Student: The target is a PEP-CTERM sorting domain-containing protein from Cyanophyceae, and the binder is a nanobody, numbered sequentially.

Target: MNKYTSFLALAAAVGFLGAPVSANAFTLGGVINGEADFNKLGATIDVAAEGRIGDLSGAAEHEFNIHYDNENGHQIVPTEYRSFDWVNGQGEDFTLTFDDGTLTYEIGGKTLEYSITDTLNDLFIRTTARKQDNSVVVDNLILNGQAIAENSSFTCSEGCDYWNSSQYLWLTDLEESFTLTGTTTMTWTGDPRDLKDKDNPAPHRSELAFQVKLGDVIIGEGLADELATVPEPVSMSLFSVGVVSLAMASLRRQQKG

Starting nanobody: QVKLEESGGGLVQAGGSLRLSCAASGRTDGIYVMGWFRQTPGKERELVAAISWIDSSTHYADSVKGRFTISRDNAKSTVYLQMNSLKPEDTAVYYCAARDSEFFRLYWGPGTQVTVSS

Predicted structure:
């Protein structure tokens, strides 16, 4: 009796955790475990708000930031803040507001702003922990006044390489303006800023981080645009209906702000 | 920004081998992942194999584990896919892809046809 119940529960647990939530402000896209599954979405990210702990002299400086990419490469919103007073195991509340082209990120009494003209339809909350027994949890999530039962949470139980160090919570169909609030809790052993910690599998990167990534999931649309620069196969006419449909959908969605 | 070029595709008999190459050029210093996807007509593009620039760890689709090996050139922004024990089901257009994991911009090559005949 118990093993049949356990098997049924296991089979249900293998099903979709990303079933749509009936919501006014967004659709739940799902929980995504690891970078391989995230890479299957082909998401385009335009901007991210981040909190992290790691090597302050290198890749993890500015322990809270807004970052984006432009024609000059990777950019961080200018700030005087190099470190944040993370407290081991203690929650830190944050607010992220997008309104009229301005993204505002508040955490620990500090505020960063960034102006962006892109539409932002998809939101991902990524939690990353890269050393054994470290964890990051982002919970108590409210988007436009609607509570979200799901969390983004990752605990590194053993060697956590790039492919096995993160979880994403995906929210889609965002409104043009939004306010997201939540709580991030980082828990660590040892010293997460110690470059000489030989148990750190990525010593030049953040050992703990959360990010709120904003952009669009346009699988097929981005593919169709990239395929427009590829020479057509000789027999492409046999499959033109499918390709034309993707190209037409892509053209209809190329209205820009 | 980043341009990807594949080579090494073609026609091969079942059980045979091919080696694909992909070279990245342009602003490559932000690339965190490179890898290979494949697509057959009427199906969605699927990840085949990927390698991280962060720690050199690799990831494979279950359908190719033990048959395909992804590797990179230590001196270049180049990734290789060694495909052994090829099956007709491996017939597809293979696309090189690169990802800037900070911005998750996904760059694609033009694709190369791999055809495995029985």
């Amino acid at each position: 009796m118990n093993k049949y119940t356990s098997f049924l529960a296991l089979a249900a647990a293998v099903g979709f955790l990303g079933a749509p939530v009936s919501a006014n402000a967004f659709t739940l896209g799902g929980v995504i475990n690891g970078e391989a599954d995230f890479n299957k979405l082909g998401a385009t990210i335009d901007v991210a708000a981040e909190g992290r702990i790691g090597d302050l002299s290198g890749a993890a400086e500015h322990e809270f930031n807004i970052h984006y990419d432009n024609e000059n490469g990777h950019q961080i919103v200018p700030t005087e803040y190099r470190s944040f007073d993370w407290v081991n195991g203690q929650g830190e509340d944050f607010t992220l507001t997008f309104d009229d082209g301005t993204l505002t990120y508040e955490i620990g009494g500090k505020t960063l702003e960034y102006s962006i003209t892109d539409t932002l339809n998809d939101l991902f909350i990524r939690t990353t922990a890269r050393k054994q027994d470290n964890s990051v949890v982002v919970d108590n999530l409210i988007l436009n006044g609607q509570a979200i039962a799901e969390n983004s949470s990752f605990t590194c139980s053993e060697g956590c390489d790039y492919w096995n160090s993160s979880q994403y919570l995906w929210l889609t169909d965002l409104e043009e303006s939004f306010t997201l609030t939540g709580t991030t809790t980082m828990t660590w052993t040892g010293d997460p800023r110690d470059l000489k910690d030989k148990d750190n599998p990525a010593p030049h990167r953040s050992e703990l981080a959360f990010q709120v990534k904003l952009g669009d999931v346009i699988i097929g649309e981005g593919l169709a645009d990239e395929l427009a620069t590829v020479p057509e196969p000789v027999s492409m006419s046999l499959f033109s209906v499918g390709v034309v449909s993707l190209a037409m959908a892509s053209l209809r969605r190329q209205q820009k702000g | 920004q980043v341009k990807l070029e594949e080579s090494g595709g073609g026609l091969v008999q079942a059980g045979g081998s091919l080696r694909l190459s992909c070279a990245a050029s342009g602003r490559t210093d932000g690339i965190y992942v490179m890898g290979w996807f494949r697509q057959t007509p009427g199906k969605e593009r699927e990840l085949v194999a990927a390698i991280s620039w962060i720690d050199s760890s690799t990831h494979y689709a279950d359908s190719v584990k033990g048959r395909f090996t992804i590797s990179r050139d230590n001196a270049k922004s180049t990734v290789y896919l060694q495909m052994n024990s090829l099956k007709p089901e491996d017939t597809a257009v293979y696309y090189c892809a690169a990802r800037d994991s900070e911005f998750f911009r996904l760059y694609w090559g033009p694709g190369t046809q791999v055809t495995v005949s029985s």

How does it sit?

Tutor: The binder's CDR2, helped by Val33 of CDR1, gathers around a target loop carrying Asp161, Tyr162 and Trp163. CDR3 reaches the target's helical Phe38 and Asn39 and the strand residues His67 and His74. All structures and binding effects here are computed, with no experiment behind them.

Student: Take I51T in CDR2 with F103P and L106G in CDR3. Ile51 grazes the target's Trp163, Phe103 lies against His67 and His74, and Leu106 meets Gly42.

Tutor: This mutant is predicted to bind more weakly and has no reliable pose. Losing hydrophobic surface or altering the loop's flexibility could be responsible, but the changes cannot be separated.

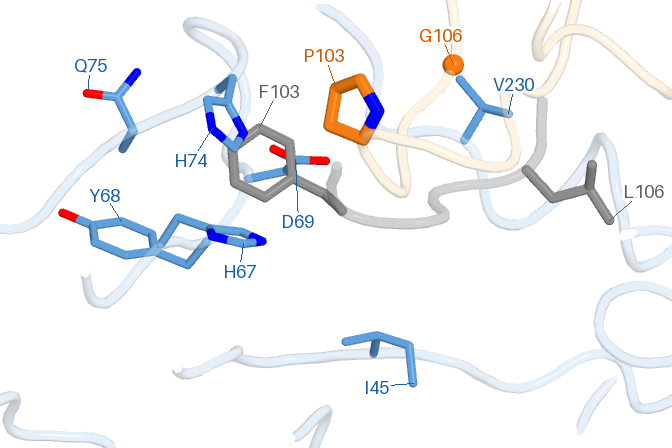
F103P and L106G near the target's His67, Tyr68 and His74, with old side chains gray, new ones orange and target residues blue. Each close-up shows one of several predicted models, with close polar atoms joined by dashes; a bond that most other predictions lack is treated as absent in the text.

Student: What about S52L, S57T and T58R in CDR2? Ser52 touches the target's Tyr162 and Trp163, Ser57 touches Asp161 and hydrogen-bonds to Trp163, and Thr58 skims Trp163.

Tutor: The modelled interface deteriorates sharply, leaving no trustworthy placement. Larger side chains may crowd the target loop, though no single change can be blamed.

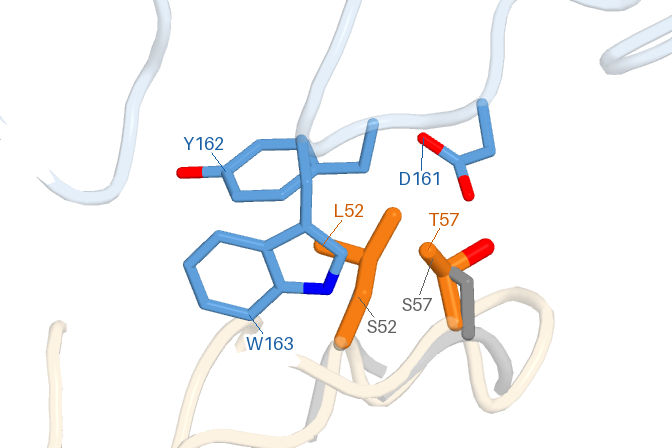
S57T and S52L overlaid on the earlier pose, beside the target's Asp161, Tyr162 and Trp163.

Student: And S101D, E102D and L106R in CDR3? Ser101 has no steady partner, Glu102 brushes the target's His67 and Lys213, and Leu106 meets Gly42.

Tutor: The mutant is predicted to bind more tightly and becomes the reference, the design that later changes build on. In a shifted pose, Asp101 forms a salt bridge with the target's Arg126 and a hydrogen bond to Tyr162. Asp102 hydrogen-bonds to His74 and, through backbone, to Lys213, while Arg106 bonds to Asn39's backbone. Together these links probably outweigh Asp101's closeness to the like-charged Glu35 and the binder's lost Arg45 contact with Leu223.

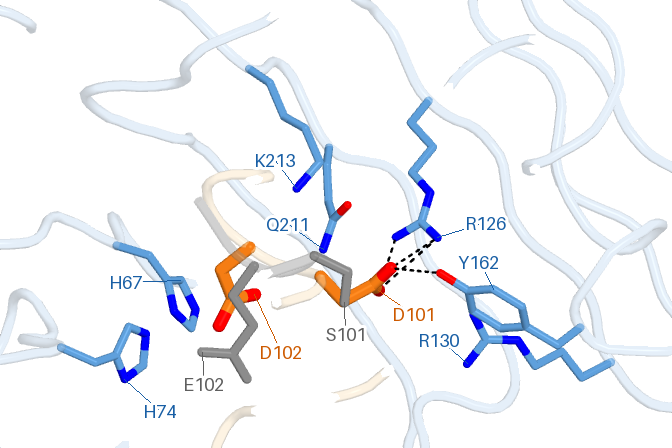
E102D and S101D with the target's His74, Arg126, Tyr162 and Lys213.

Student: In this reference, CDR3's Arg105 has a salt bridge with the target's Asp69. What does R105Y do?

Tutor: The modelled interface deteriorates. The pose moves, Tyr105 only grazes the target's Trp163, and the binder's Phe104 leaves Ile45. A neutral ring cannot replace the charge pairing, which likely helps position the loop.

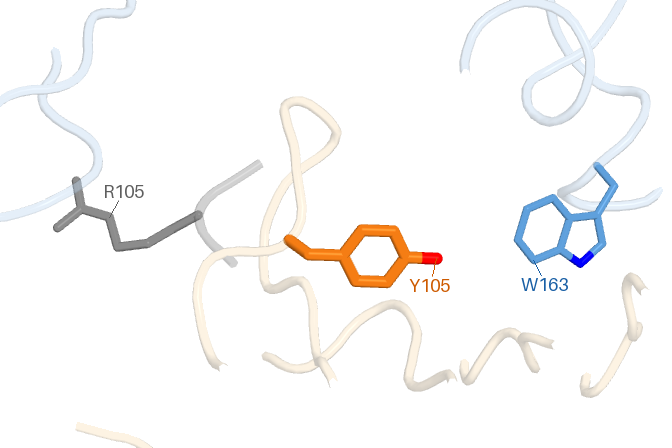
R105Y near the target's Trp163, with the old binder overlaid on the new pose.

Student: CDR2's Asp55 touches the target's Asp161 and Tyr162 and hydrogen-bonds to Tyr162's backbone. How does D55K fare?

Tutor: It is predicted to bind far more weakly, with no dependable pose. Lysine might seem suited to the nearby Asp161, but its side chain cannot accept a backbone hydrogen bond as aspartate can, which may matter more.

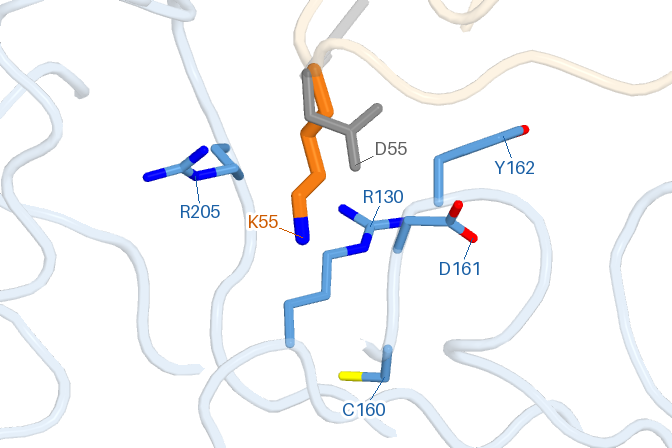
D55K overlaid on the earlier pose, near the target's Arg130, Asp161, Tyr162 and Arg205.

Student: And D55W, putting a ring against those same residues?

Tutor: Again the modelled interface deteriorates greatly, and no placement is convincing. Tryptophan is neutral, so an added positive charge cannot explain both results. Losing the short carboxylate could.

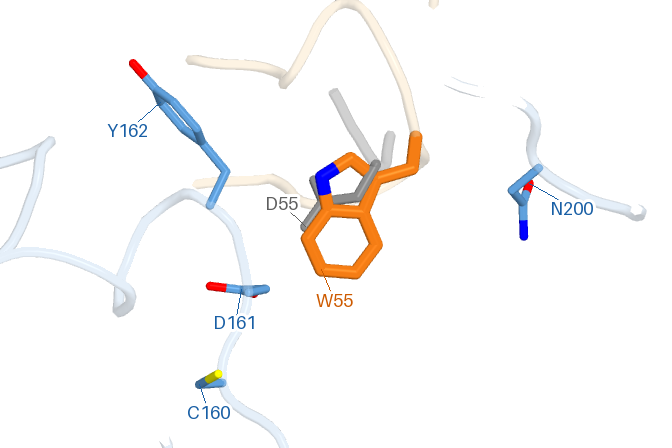
D55W overlaid on the earlier pose, beside the target's Cys160, Asp161 and Tyr162.

Student: Ser57 touches the target's Asp161 and bonds to Trp163 through both backbone and side chain. What happens with S57A?

Tutor: Predicted binding is about the same, so the reference keeps serine. The pose shifts, Ala57 retains the Asp161 contact and backbone bond, and the binder's Phe103 picks up Asp46. The hydroxyl appears dispensable.

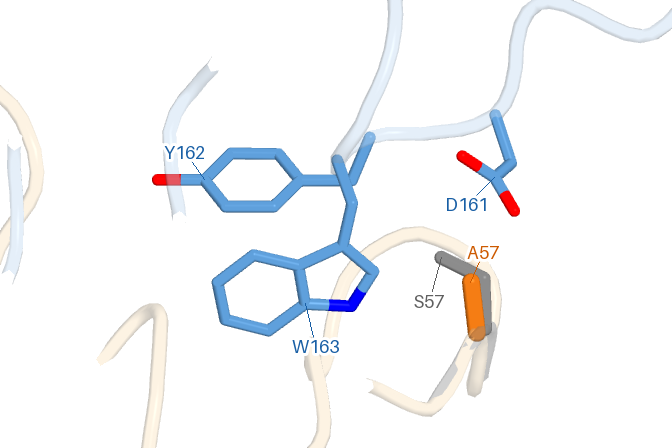
S57A with the target's Asp161, Tyr162 and Trp163.

Student: CDR3's Arg99 rests on the target's Asn39 and hydrogen-bonds to it and to Tyr162. What about R99F?

Tutor: The modelled interface improves, and this mutant becomes the reference. With the pose adjusted, Phe99 still lies against Asn39 but makes neither hydrogen bond. The contacts don't explain the gain, though a rigid ring may cost less to bury than a flexible, charged chain.

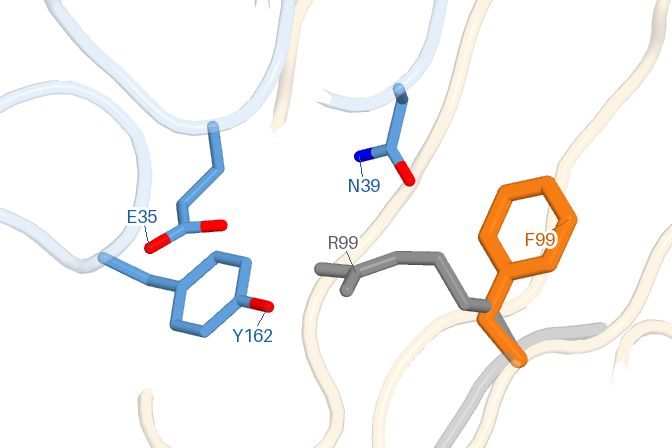
R99F with the target's Glu35, Asn39 and Tyr162.

Student: In CDR1, Tyr32 just reaches the target's His204. Does Y32F matter?

Tutor: The modelled interface is about as good as before, and tyrosine stays. Phe32 has no steady partner. As the pose shifts, the binder's Ser52, Phe103 and Phe104 lose touch with Trp163, Asn39 and Ala48 respectively, at little apparent cost.

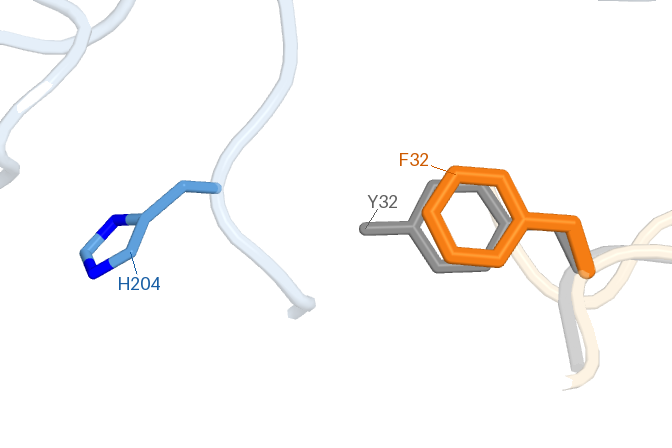
Y32F near the target's His204.

Student: CDR3's Phe103 now lies against the target's Phe38 and Asn39. What comes of F103Y?

Tutor: Tighter binding is predicted, making this the reference. Tyr103 keeps those contacts, hydrogen-bonds to Glu35 and Asn39, and pairs backbone to backbone with Ile45. The binder's Asp101 regains its bonds to Arg126 and Tyr162, although Asp102 loses its backbone bond to Lys213. Tyrosine probably suits this helix because it offers both a ring for Phe38 and a hydroxyl for the polar neighbours.

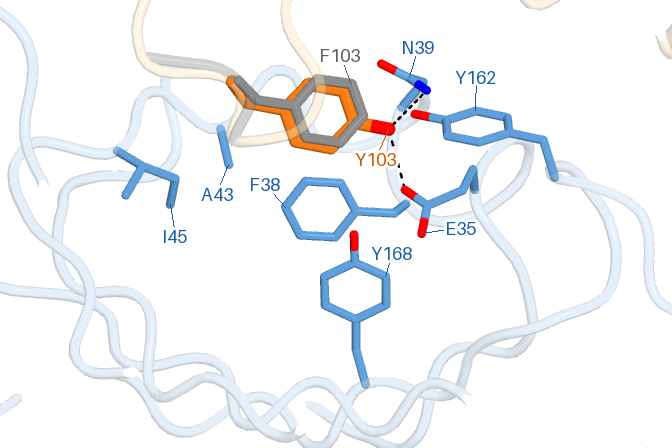
F103Y with the target's Glu35, Phe38, Asn39 and Ile45.

Student: Consider A50H and H59V in CDR2, with F104W in CDR3. Ala50 and His59 touch the target's Trp163, His59 also meets Ala36, and Phe104 nestles among Ile45, Asp46, Val47, His67, Tyr68 and Asp69.

Tutor: The modelled interface deteriorates severely, and the binder finds no credible position. Added bulk at 50 or 104 may not fit, or His59's ring may be missed. This mutant cannot tell us which.

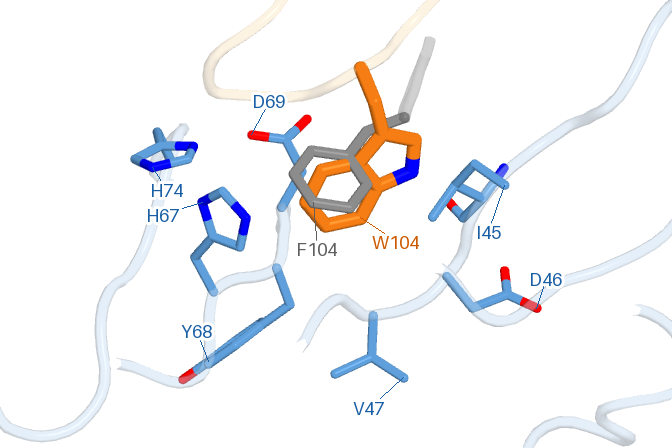
F104W overlaid on the earlier pose, among the target's Ile45, Val47, His67, Tyr68 and Asp69.

Student: What if D55K comes with S57Y and R105H? Asp55 bonds to the target's Tyr162, Ser57 to Trp163, and Arg105 pairs with Asp69.

Tutor: Much weaker binding is predicted, with no reliable pose. D55K does that alone, so we learn little about the other changes, except that they don't rescue it.

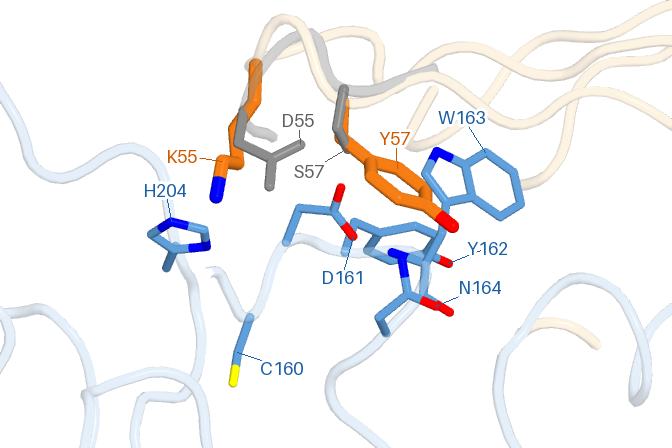
D55K and S57Y overlaid on the earlier pose, beside the target's Asp161, Tyr162 and Trp163.

Student: D55S puts a small polar residue where Asp55 touches the target's Asp161 and bonds to Tyr162. How does that go?

Tutor: It is predicted to bind far more weakly. Ser55 has no steady contact, and the binder's Ser52 and Ser57 lose their hold on the target loop. The pose shifts, bringing the binder's Tyr32 onto Tyr162 and Phe37 onto Trp163. Since a small replacement also fares badly, bulk alone is not the explanation. Aspartate itself seems to anchor CDR2.

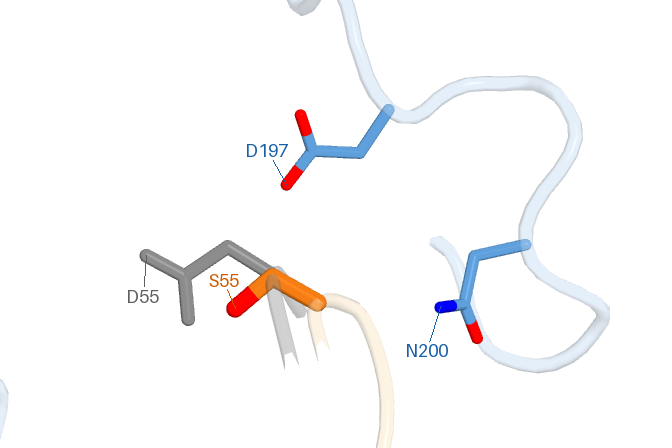
D55S near the target's Asp197 and Asn200, with the old binder overlaid on the new pose.

Student: How about I54R, T58A and Y103F? Ile54 lies on the target's Tyr162, Thr58 skims Trp163, and Tyr103 bonds to Glu35 and Asn39.

Tutor: The modelled interface deteriorates. In a shifted pose, Arg54 gains a salt bridge with the target's Glu207 but sits against Arg130 and Arg205, which share its charge. Ala58 still skims Trp163. Phe103 keeps its ring contacts and backbone pairing but loses the hydroxyl's bonds. That loss probably contributes, given the F103Y result, and repulsion may add to it.

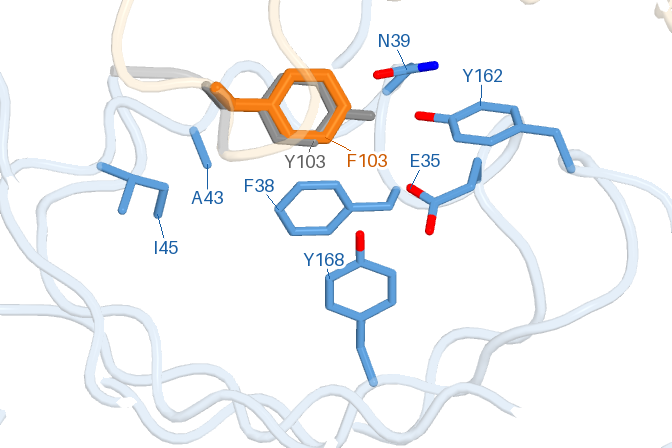
Y103F with the target's Glu35, Phe38, Asn39 and Ile45.

Student: Ile51 only brushes the target's Trp163. What does I51M do alone?

Tutor: Predicted binding is essentially unchanged, and isoleucine stays. Met51 brushes Trp163 just as lightly, suggesting this position offers the target little.

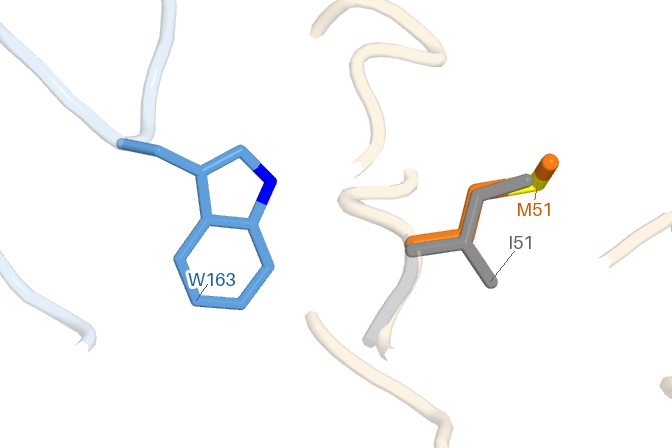
I51M near the target's Trp163.

Student: And I51F with R105F and R106I? Ile51 grazes the target's Trp163, Arg105 pairs with Asp69, and Arg106 touches Gly42 while bonding to Asn39 and Ala43's backbone.

Tutor: This mutant is predicted to bind much more weakly. Phe51 still grazes Trp163, Phe105 lies against Asp69, Gly73 and His74 without a salt bridge, and Ile106 scarcely reaches Asn39. Despite some new contacts elsewhere, the binder also loses Asp101's bridge to Arg126 and Ser57's backbone bond to Trp163. Hydrophobic contact seems a poor substitute for this polar network, though each change's share is unknown.

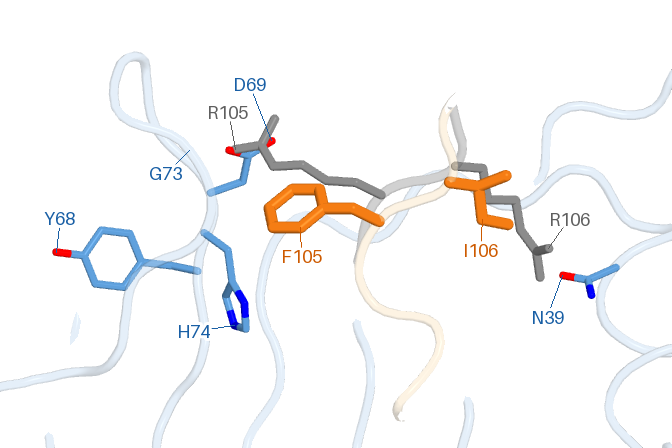
R105F and R106I near the target's Asn39, Asp69 and His74, with the old binder overlaid on the new pose.

Student: In the current reference, Tyr32 leans on the target's Arg205 and hydrogen-bonds to it. What about Y32R?

Tutor: The modelled interface holds roughly level, so tyrosine remains. Arg32 touches the target's Pro203 instead, suggesting the Arg205 bond is not essential.

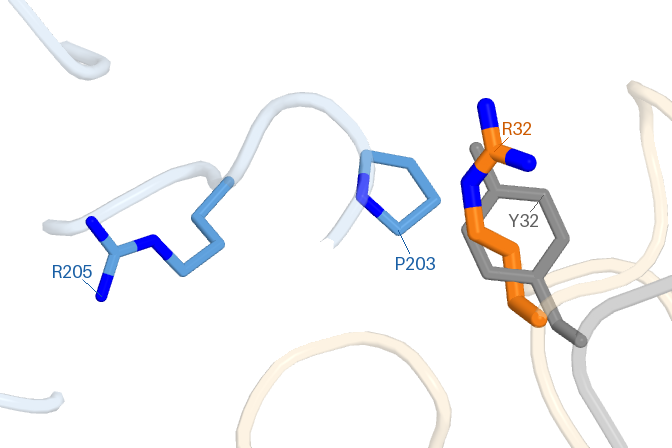
Y32R with the target's Pro203 and Arg205.

Student: Which design comes out best overall?

Tutor: The one carrying R99F, S101D, E102D, F103Y and L106R, all in CDR3. It is predicted to bind far more tightly than the start, with a confidently modelled interface.

Final nanobody: QVKLEESGGGLVQAGGSLRLSCAASGRTDGIYVMGWFRQTPGKERELVAAISWIDSSTHYADSVKGRFTISRDNAKSTVYLQMNSLKPEDTAVYYCAAFDDDYFRRYWGPGTQVTVSS

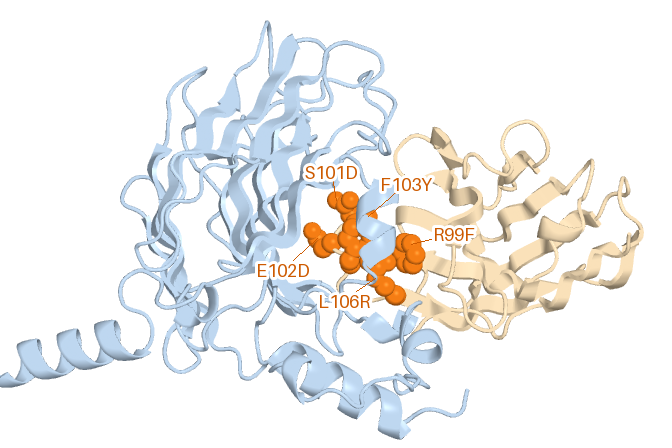
The final complex, with the target pale blue, the binder pale orange and side chains that differ from the start as orange spheres.

Student: So what does this target want from a binder?

Tutor: At the target's Asp161 to Trp163 loop, the predictions favor aspartate at binder position 55, bonded to Tyr162's backbone. Small residues at 50, 52 and 57 look safest, although larger ones appear only in combinations.

Against the target's helix, they favor phenylalanine at 99 and tyrosine at 103. Phe104 covers the neighbouring strands, and Arg105 supplies a positive charge for Asp69. Asp101, Asp102 and Arg106 help as a group, and in the final model they engage the target's Arg126, Lys213 and Asn39 respectively. Positions 32 and 51 tolerate the single changes tried.

The predictions argue against replacing Asp55, dropping Tyr103's hydroxyl or trading Arg105 for an aromatic ring, and more tentatively against crowding CDR2 or putting a positive charge at 54.